# Designing a minibinder against an RH1 domain-containing protein

The target is an RH1 domain-containing protein from Neoptera, possibly a single domain of it.

Target sequence: MPLLLEFPVDMEEFESEVSVVDVYDIASEIGKEFEKIIDNYGTDSVTSLMPKVINALEHLEVLATKNERENTTVHELKSRIAQLENDKIEKAEDRQRFEKLCTHLTIIGRRESLDKFLNQVKPPT

Starting binder sequence: MSEAEEEILELLEGRPGRIALFFLLIALKYAKSREELEKVVDSIMKHRTGNEEYSEDVREVAELILEEKEKQ

Structure prediction before any mutation:
């Protein structure tokens, strides 16, 4: 069964992902456990385990950093798209307002000429 | 885990290799001799993922902790 191509970007999906701060929290918790093990059984007990844990945490850190950068980029692109769409709407509205103004000034131009004449013979208000 | 170790992770924030540095300091704190510490340090430095070496900062700290343990 083929998957359909479009899916929404959902903030809830991002909430399930590990952040860089989460990685450091995990590192701190694992560090606490290593201290207990070393204190009870000596450093030989962790010589081969510790580098493997470090490598796993460093890999997770890289992935979390990449994901946060990608999320920032998606957010910036969405903001730019919204701004460009607003700019397009504003230009269309400005053109429409200009066309209405030109039509109105054609009508008012006749009235304004008359009003200027009347103001020359009467004090302004 | 002591409050001091949490502070160390905060001080290392934004630095490359900070996870490795954190665990190197734990090893320094609990190793009984330079020989024990050197085994752990060598294991950490050798097992970098993807054959990449740690940054110069991490290597420098590793050397300093070995020197510091020898003085103890």
């Amino acid at each position: 069964m083929p998957l359909l191509l479009e899916f929404p970007v959902d903030m809830e999906e991002f909430e399930s992902e590990v952040s860089v701060v989460d990685v450091y929290d995990i590192a701190s918790e694992i560090g606490k456990e290593f201290e207990k093990i070393i204190d009870n059984y000596g450093t030989d007990s962790v010589t081969s385990l510790m580098p493997k844990v470090i490598n796993a945490l460093e890999h997770l850190e890289v992935l979390a950093t990449k994901n946060e950068r990608e999320n920032t980029t998606v957010h910036e692109l969405k903001s730019r798209i919204a701004q460009l769409e607003n700019d397009k709407i504003e230009k269309a509205e400005d053109r429409q307002r200009f066309e209405k103004l030109c039509t109105h000034l054609t009508i008012i131009g006749r009235r304004e000429s008359l009003d200027k004449f009347l103001n020359q013979v009467k004090p302004p208000t | 885990m002591s409050e001091a170790e949490e502070e160390i992770l905060e001080l290392l924030e934004g630095r490359p290799g900070r996870i490795a540095l954190f665990f190197l300091l734990i090893a320094l704190k609990y190793a009984k001799s330079r020989e024990e510490l050197e085994k752990v340090v060598d294991s950490i430095m050798k097992h970098r993922t993807g054959n990449e070496e740690y940054s110069e900062d991490v290597r420098e700290v590793a050397e300093l902790i070995l020197e510091e343990k020898e003085k103890q």

All structures and binding outcomes here come from computation, not from experiments.

## Step 1: Phe22→Met and Phe23→Ile

What happens when these neighboring residues in the binder's second helix give up their rings?

Result: The variant ranks far worse than the starting design. Binder Phe22 rests on target Ser28 and Gly31, whereas methionine meets Tyr24. Binder Phe23 covers target Ile30, Gly31, Phe34, Met50, Ile54 and Leu57, of which isoleucine keeps only Phe34 and Ile54. The rings probably fill this largely nonpolar surface better, though their effects cannot be separated.

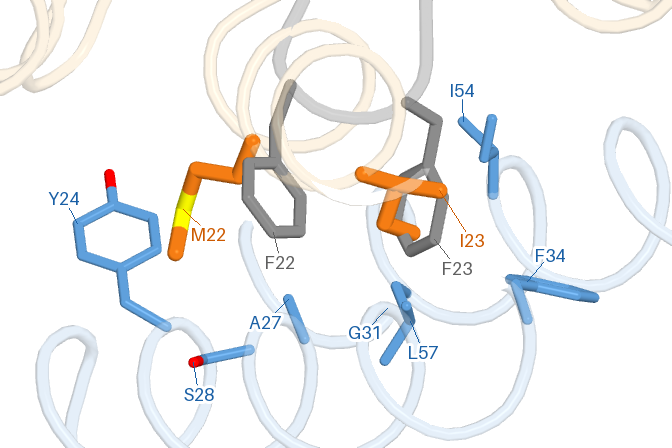
Phe22→Met and Phe23→Ile near target Tyr24, Gly31, Phe34 and Ile54, with old side chains gray, new ones orange and target residues blue. Dashes in these pictures mark polar contacts in a single prediction; a bond that most other predictions lack is treated as absent in the text.

## Step 2: Lys29→Arg and Ile44→Asp

How does the binder fare with arginine at 29 and an acid at 44?

Result: It ranks worse. Binder Arg29 gains a salt bridge to target Glu35. However, binder Ile44 sits against target Met50, Pro51 and Ile54, while aspartate only grazes the latter two. Placing a charge on this hydrophobic patch may cost more than the bridge returns.

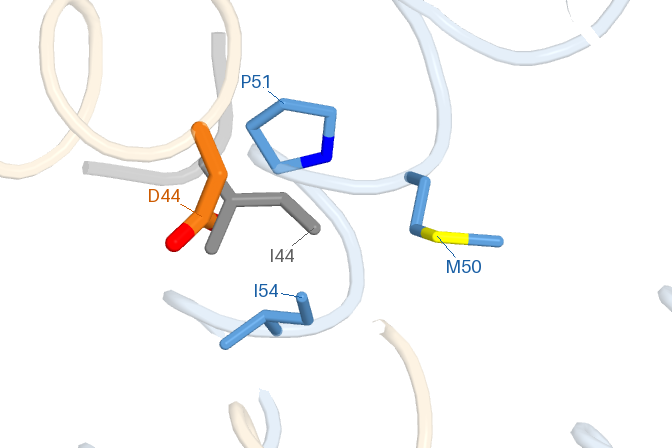
Ile44→Asp beside target Met50, Pro51 and Ile54.

## Step 3: Met1→Glu and Leu9→His

What do more polar residues near the binder's N-terminus do?

Result: These substitutions are expected to hurt. Neither position holds a steady target contact before or after, so any effect seems indirect. Elsewhere, binder Ile44 leaves target Met50, and the backbone of binder His47 loses its hydrogen bond to target Asn55.

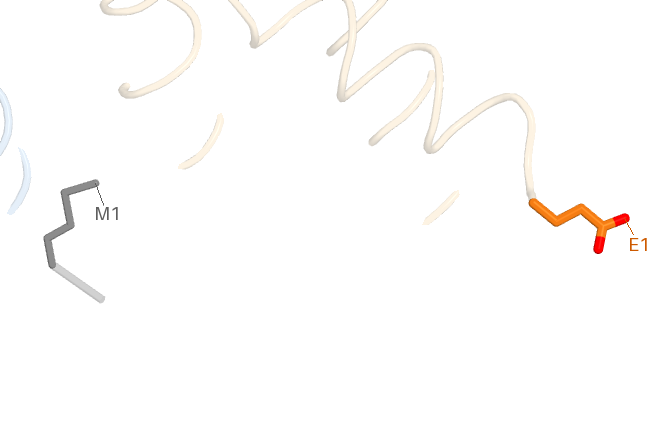
Met1→Glu, with the old binder overlaid on the new pose and no target residue close enough to draw.

## Step 4: Met1→Leu and Lys29→Tyr

Does leucine at the binder's tip, with tyrosine at 29, make a difference?

Result: The pair ranks worse than the starting design. Old and new side chains alike lack lasting contact with the target, and binder Lys39 gains a salt bridge to target Asp44. The contacts do not explain the decline.

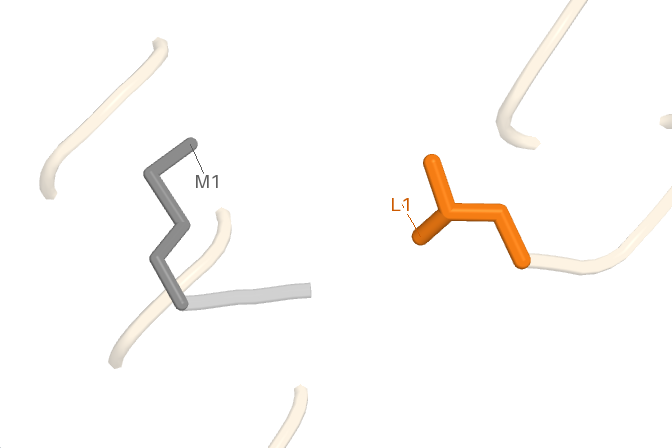
Met1→Leu, with the old binder overlaid on the new pose and no target residue within drawing range.

## Step 5: Ser43→Ile and Arg48→His

What follows when binder position 43 turns hydrophobic and position 48 gets shorter?

Result: A worse ranking follows. Binder Ser43 hydrogen-bonds to the backbone of target Thr47, while isoleucine instead leans on Thr47 and Pro51. The salt bridge from binder Arg48 to target Glu58 becomes a hydrogen bond with histidine, which is usually neutral. Either trade could be responsible.

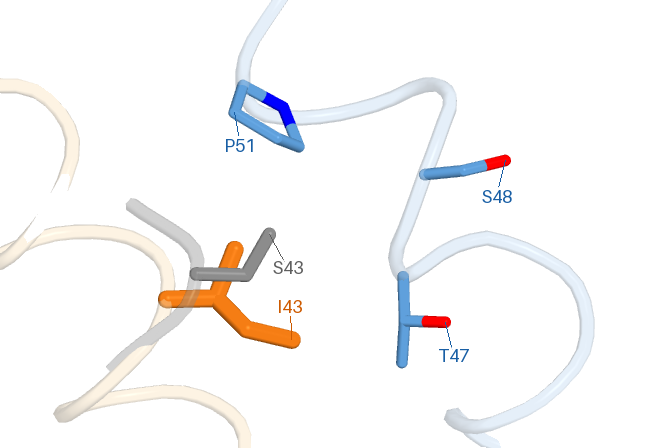
Ser43→Ile beside target Thr47, Ser48 and Pro51.

## Step 6: Ala20→Gly and Tyr30→Thr

How do smaller residues suit the binder's second helix?

Result: The change is expected to hurt. Binder position 20 only skims target Ile54 and Glu58 either way. Binder Tyr30 spans target Glu35, Ile38 and Asp39, but threonine falls short of Asp39. Reduced coverage may matter, as may glycine's tendency to destabilize helices.

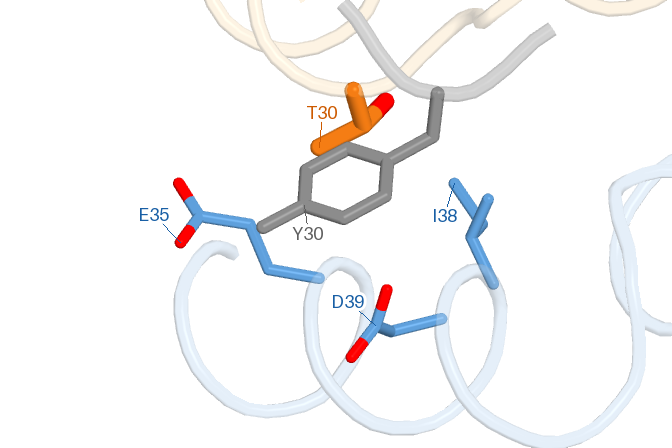
Tyr30→Thr with target Glu35, Ile38 and Asp39.

## Step 7: Ile26→Asn and Glu36→Tyr

What if the binder takes an amide at 26 and a ring at 36?

Result: It ranks far worse, and no reliable bound arrangement is predicted. In the starting design, binder Ile26 lies against target Gly31 and Glu35, and binder Glu36 hydrogen-bonds to target Thr43. Disturbing either could matter, but there are no trustworthy new contacts to compare.

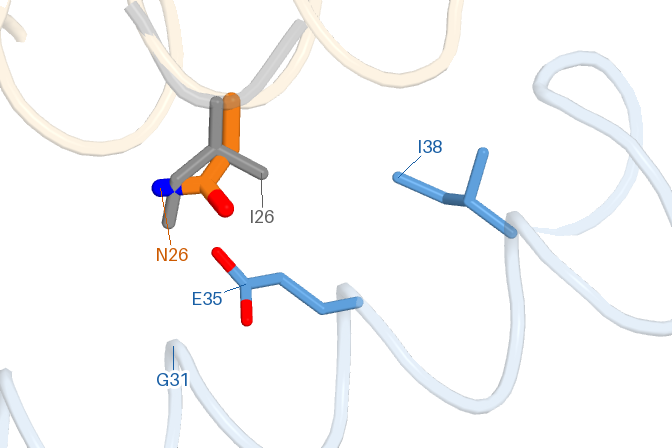
Ile26→Asn, with the variant overlaid on the earlier pose, near target Gly31, Glu35 and Ile38.

## Step 8: Arg18→Asn and Arg48→Ser

Can short, neutral side chains stand in for these binder arginines?

Result: This variant ranks worse. Binder Arg18 lies against target Tyr24, which asparagine hardly reaches, and serine at 48 gives up the salt bridge to target Glu58. Both substitutions remove length and positive charge, plausibly a drawback against this acidic target.

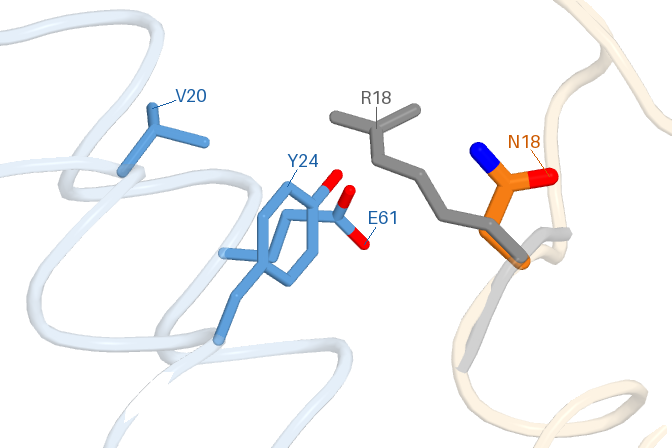
Arg18→Asn near target Val20, Tyr24 and Glu61.

## Step 9: Glu6→Ile and Arg18→Lys

What about lysine at binder position 18, paired with isoleucine at 6?

Result: The ranking is about the same, so the starting design remains the best design so far. Binder Lys18 preserves the contact with target Tyr24, suggesting that another long, positive side chain can serve here. Binder Ile6 just brushes target Ser28, where glutamate has no steady partner.

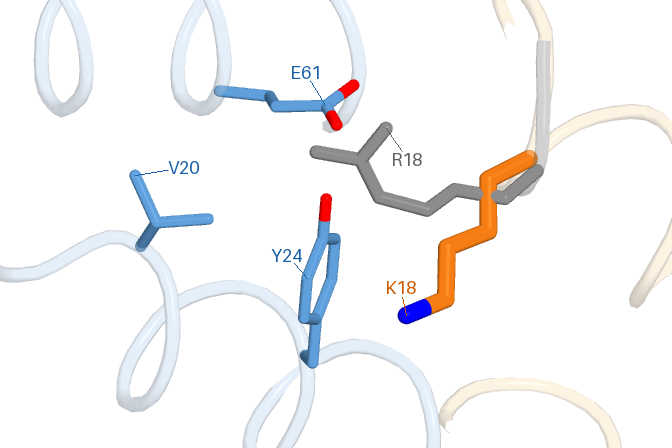
Arg18→Lys near target Val20, Tyr24 and Glu61.

## Step 10: Ala4→Lys and His47→Asn

How does the binder respond to lysine at 4 and asparagine at 47?

Result: The pair is expected to help, and both substitutions carry forward into the best design so far. Binder position 4 has no steady target contact in either form. Binder Asn47, like histidine, meets target Pro51 and makes a backbone hydrogen bond to target Asn55. These unchanged contacts leave the gain unexplained.

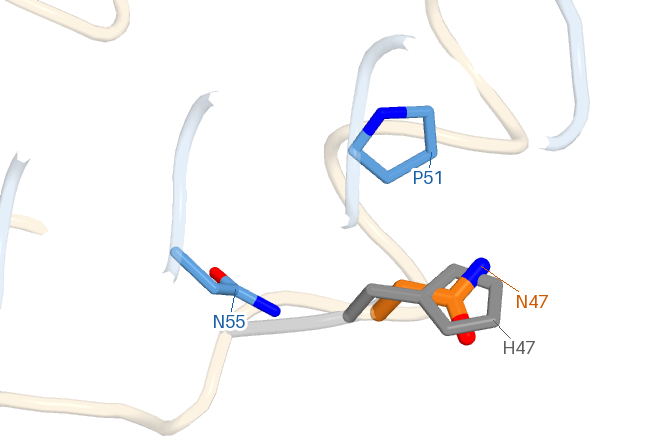
His47→Asn beside target Pro51 and Asn55.

## Step 11: Phe23→Asn and Glu36→Ser

What comes of small polar residues at binder positions 23 and 36?

Result: The variant ranks far worse than the best design so far and cannot be placed confidently on the target. It lacks the ring that covers target Phe34, Met50, Ile54 and their neighbors, as well as the glutamate that bonds to target Thr43. Asparagine probably suits that hydrophobic patch poorly, although serine may share the blame.

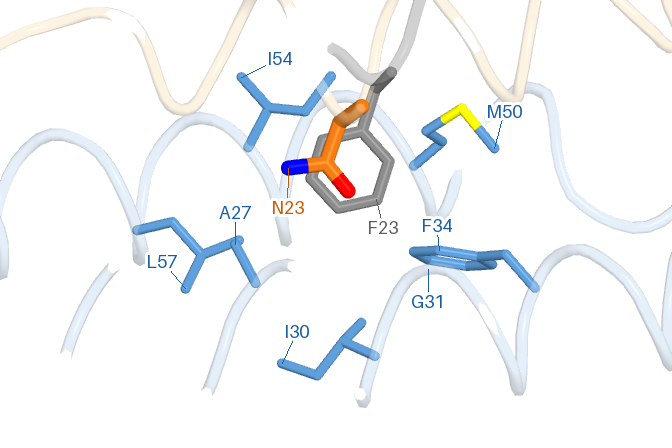
Phe23→Asn with target Ile30, Phe34, Met50, Ile54 and Leu57.

## Step 12: Leu9→Phe and Val40→Leu

What is the effect of enlarging these hydrophobic binder residues?

Result: Together they are expected to hurt badly. Binder position 9 stays without a stable contact. Binder Val40 lightly touches target Thr43, Thr47 and Met50, whereas leucine settles on Thr43, and binder Phe23 loses target Ile30. Extra bulk might disturb the binder's fold or seating, but these modest shifts hardly explain so large a drop.

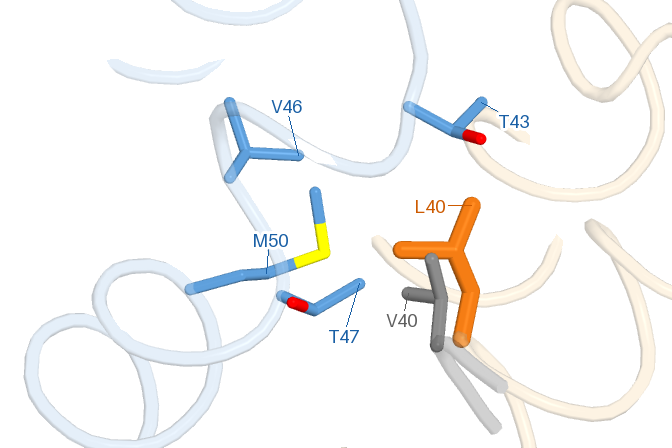
Val40→Leu near target Thr43, Val46, Thr47 and Met50.

## Step 13: Glu5→Gln and Glu6→Asn

Does it matter if these acids in the binder's first helix become amides?

Result: The ranking is essentially unchanged, and neither substitution is kept. Neither glutamate has a steady partner. Binder Gln5 nestles against target Gly31, Lys32 and Glu35, hydrogen-bonding to Glu35 and the backbone of the other two, while binder Asn6 grazes target Ser28. Added contacts need not improve predicted binding.

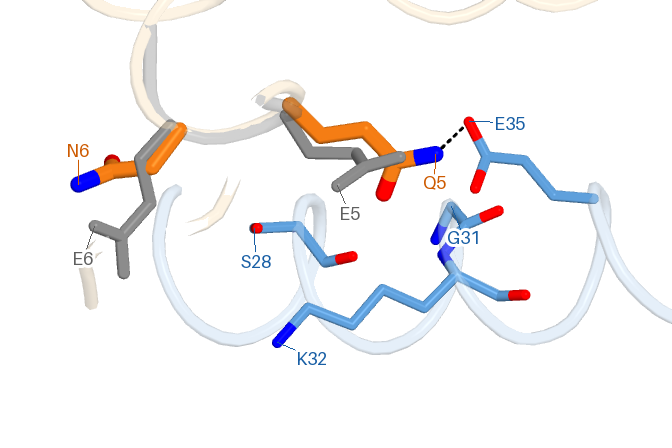
Glu5→Gln and Glu6→Asn with target Ser28, Gly31, Lys32 and Glu35.

## Step 14: Ile19→Leu and Asn47→Val

How do leucine at binder position 19 and valine at 47 compare?

Result: They rank worse than the best design so far. Binder Leu19 keeps isoleucine's contacts with target Tyr24, Leu57, Glu58 and Glu61 but misses Ile54. Binder Val47 touches target Pro51, Ile54 and Asn55 without the earlier backbone hydrogen bond. Side-chain shape at 19 may count, or valine may sit less comfortably in the helix.

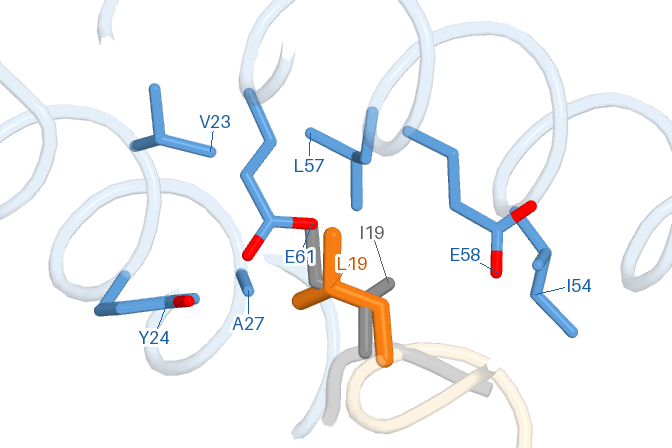
Ile19→Leu among target Tyr24, Ile54, Leu57, Glu58 and Glu61.

## Step 15: Tyr30→Trp and Arg48→Asp

What happens with a larger ring at binder position 30 and a reversed charge at 48?

Result: The design ranks far worse. Tryptophan retains target Glu35 and Ile38 but loses Asp39. Binder Asp48 forfeits the salt bridge to target Glu58 and may be repelled by it. Steps 5 and 8 also point to a preference for arginine, though none changes it alone.

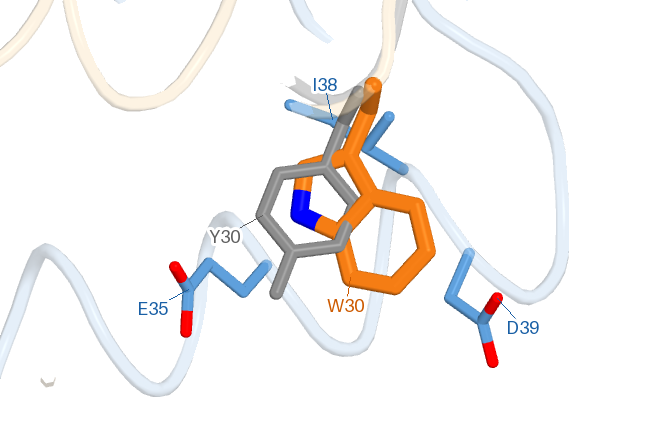
Tyr30→Trp with target Glu35, Ile38 and Asp39.

## Step 16: Lys29→Leu and Tyr54→Lys

What if the binder loses a lysine at 29 and gains one at 54?

Result: It ranks better and becomes the best design so far. Neither old residue has a steady target contact at this stage. Binder Leu29 still has none, and binder Lys54 only brushes target Val62. Binder Phe23 loses target Gly31, and binder Asn47 loses its backbone bond to target Asn55. The contacts do not explain the gain, though Lys54 might feel an attraction to nearby target acids such as Glu61.

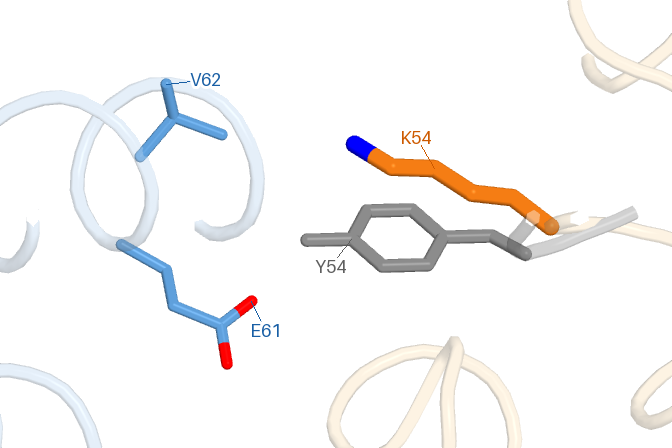
Tyr54→Lys near target Glu61 and Val62.

## Step 17: Phe22→His and Phe23→Gln

Can sizable polar side chains take the place of the binder's phenylalanines?

Result: The swap is expected to hurt greatly, and yields no dependable model of the complex. Beforehand, binder Phe22 covers target Ala27, Ser28 and Gly31, while binder Phe23 fills the patch around target Phe34. As in steps 1 and 11, these surfaces appear to favor large hydrophobic rings.

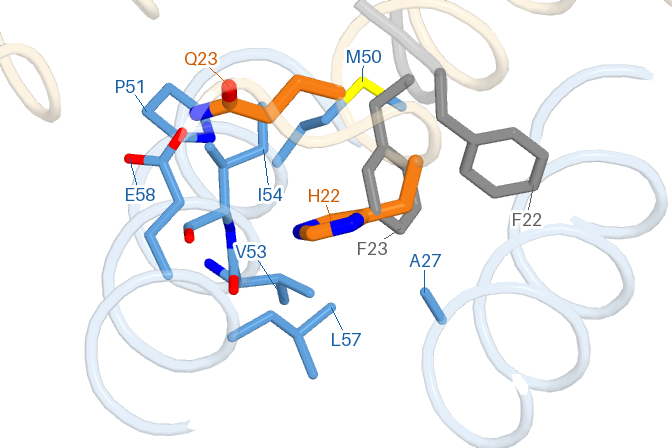
Phe22→His and Phe23→Gln, with the variant overlaid on the earlier pose, near target Ala27, Met50, Ile54 and Leu57.

## Step 18: Ile19→Thr and Glu36→Tyr

Where do threonine at 19 and tyrosine at 36 leave the binder?

Result: It ranks far worse, with its position on the target uncertain. Binder Ile19 spans target Tyr24, Ile54, Leu57, Glu58 and Glu61, while binder Glu36 now scarcely reaches target Thr43. Lost hydrophobic packing at 19 is a plausible cause, yet every variant replacing Glu36 also lacks a reliable placement.

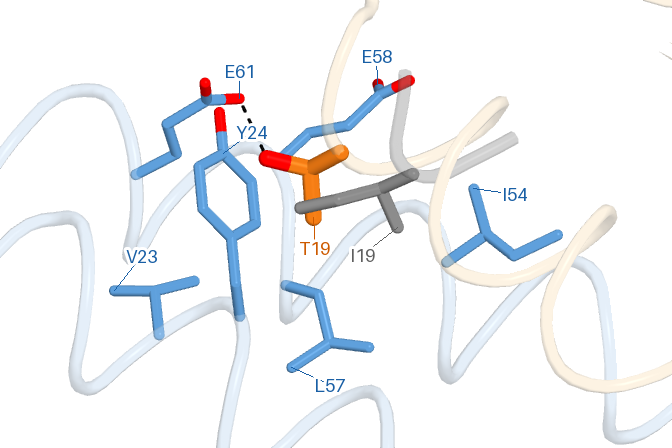
Ile19→Thr among target Tyr24, Ile54, Leu57, Glu58 and Glu61.

## Step 19: Arg18→Met and Phe22→Ser

How does methionine at binder position 18 fare alongside serine at 22?

Result: The combination ranks far worse and is set aside. Methionine maintains arginine's contact with target Tyr24, but serine holds none of the ring's contacts with target Ala27, Ser28 and Gly31. The missing ring is the likelier cause, although the lost charge could contribute.

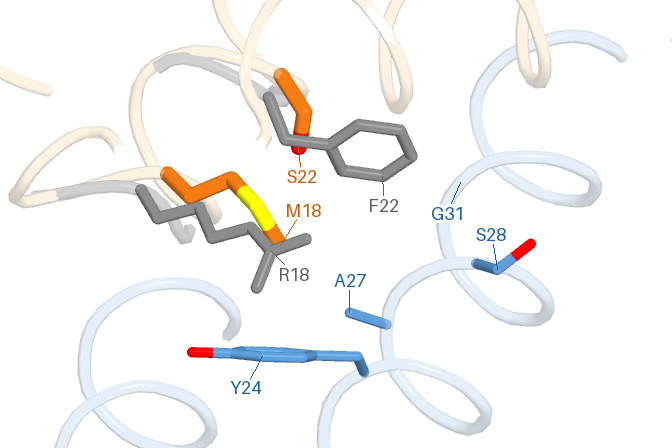
Arg18→Met and Phe22→Ser with target Tyr24, Ala27, Ser28 and Gly31.

## What does this target want from a binder?

The overall best is the design from step 16, carrying Ala4→Lys, Lys29→Leu, His47→Asn and Tyr54→Lys. It ranks better than the start, and its interface is predicted with confidence.

Final binder sequence: MSEKEEEILELLEGRPGRIALFFLLIALLYAKSREELEKVVDSIMKNRTGNEEKSEDVREVAELILEEKEKQ

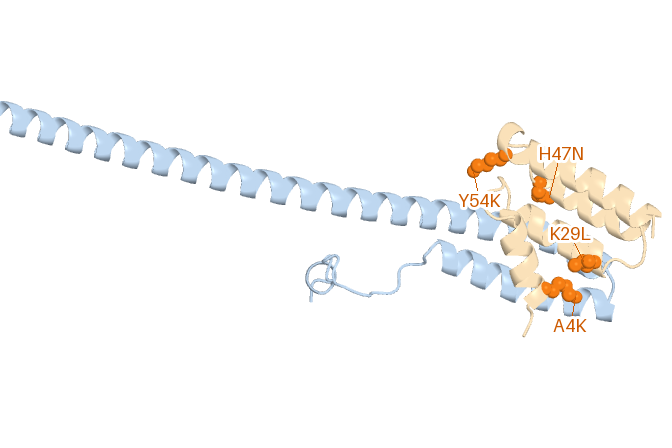
The whole final complex, with the target pale blue, the binder pale orange and side chains that differ from the start as orange spheres.

The predictions favor a hydrophobic center. Binder Phe23 supplies a broad ring for target Ile30, Phe34, Met50, Ile54 and Leu57, and binder Phe22 covers the small target residues Ala27, Ser28 and Gly31. Isoleucines at binder positions 19, 26 and 44 extend this packing.

Around the rim, they favor binder Arg48 opposite target Glu58, a long side chain such as arginine or lysine at 18 against target Tyr24, tyrosine at 30 along target Glu35, Ile38 and Asp39, and serine at 43 bonding to the backbone of target Thr47. Binder Glu36 and Val40 seem safest left alone.

They argue against small or polar residues in the center, acids at binder positions 44 and 48, and added bulk at 9 and 40 together. The predicted gains come from peripheral substitutions that leave the central residues intact. Because every step pairs two substitutions, each single-position preference remains an inference.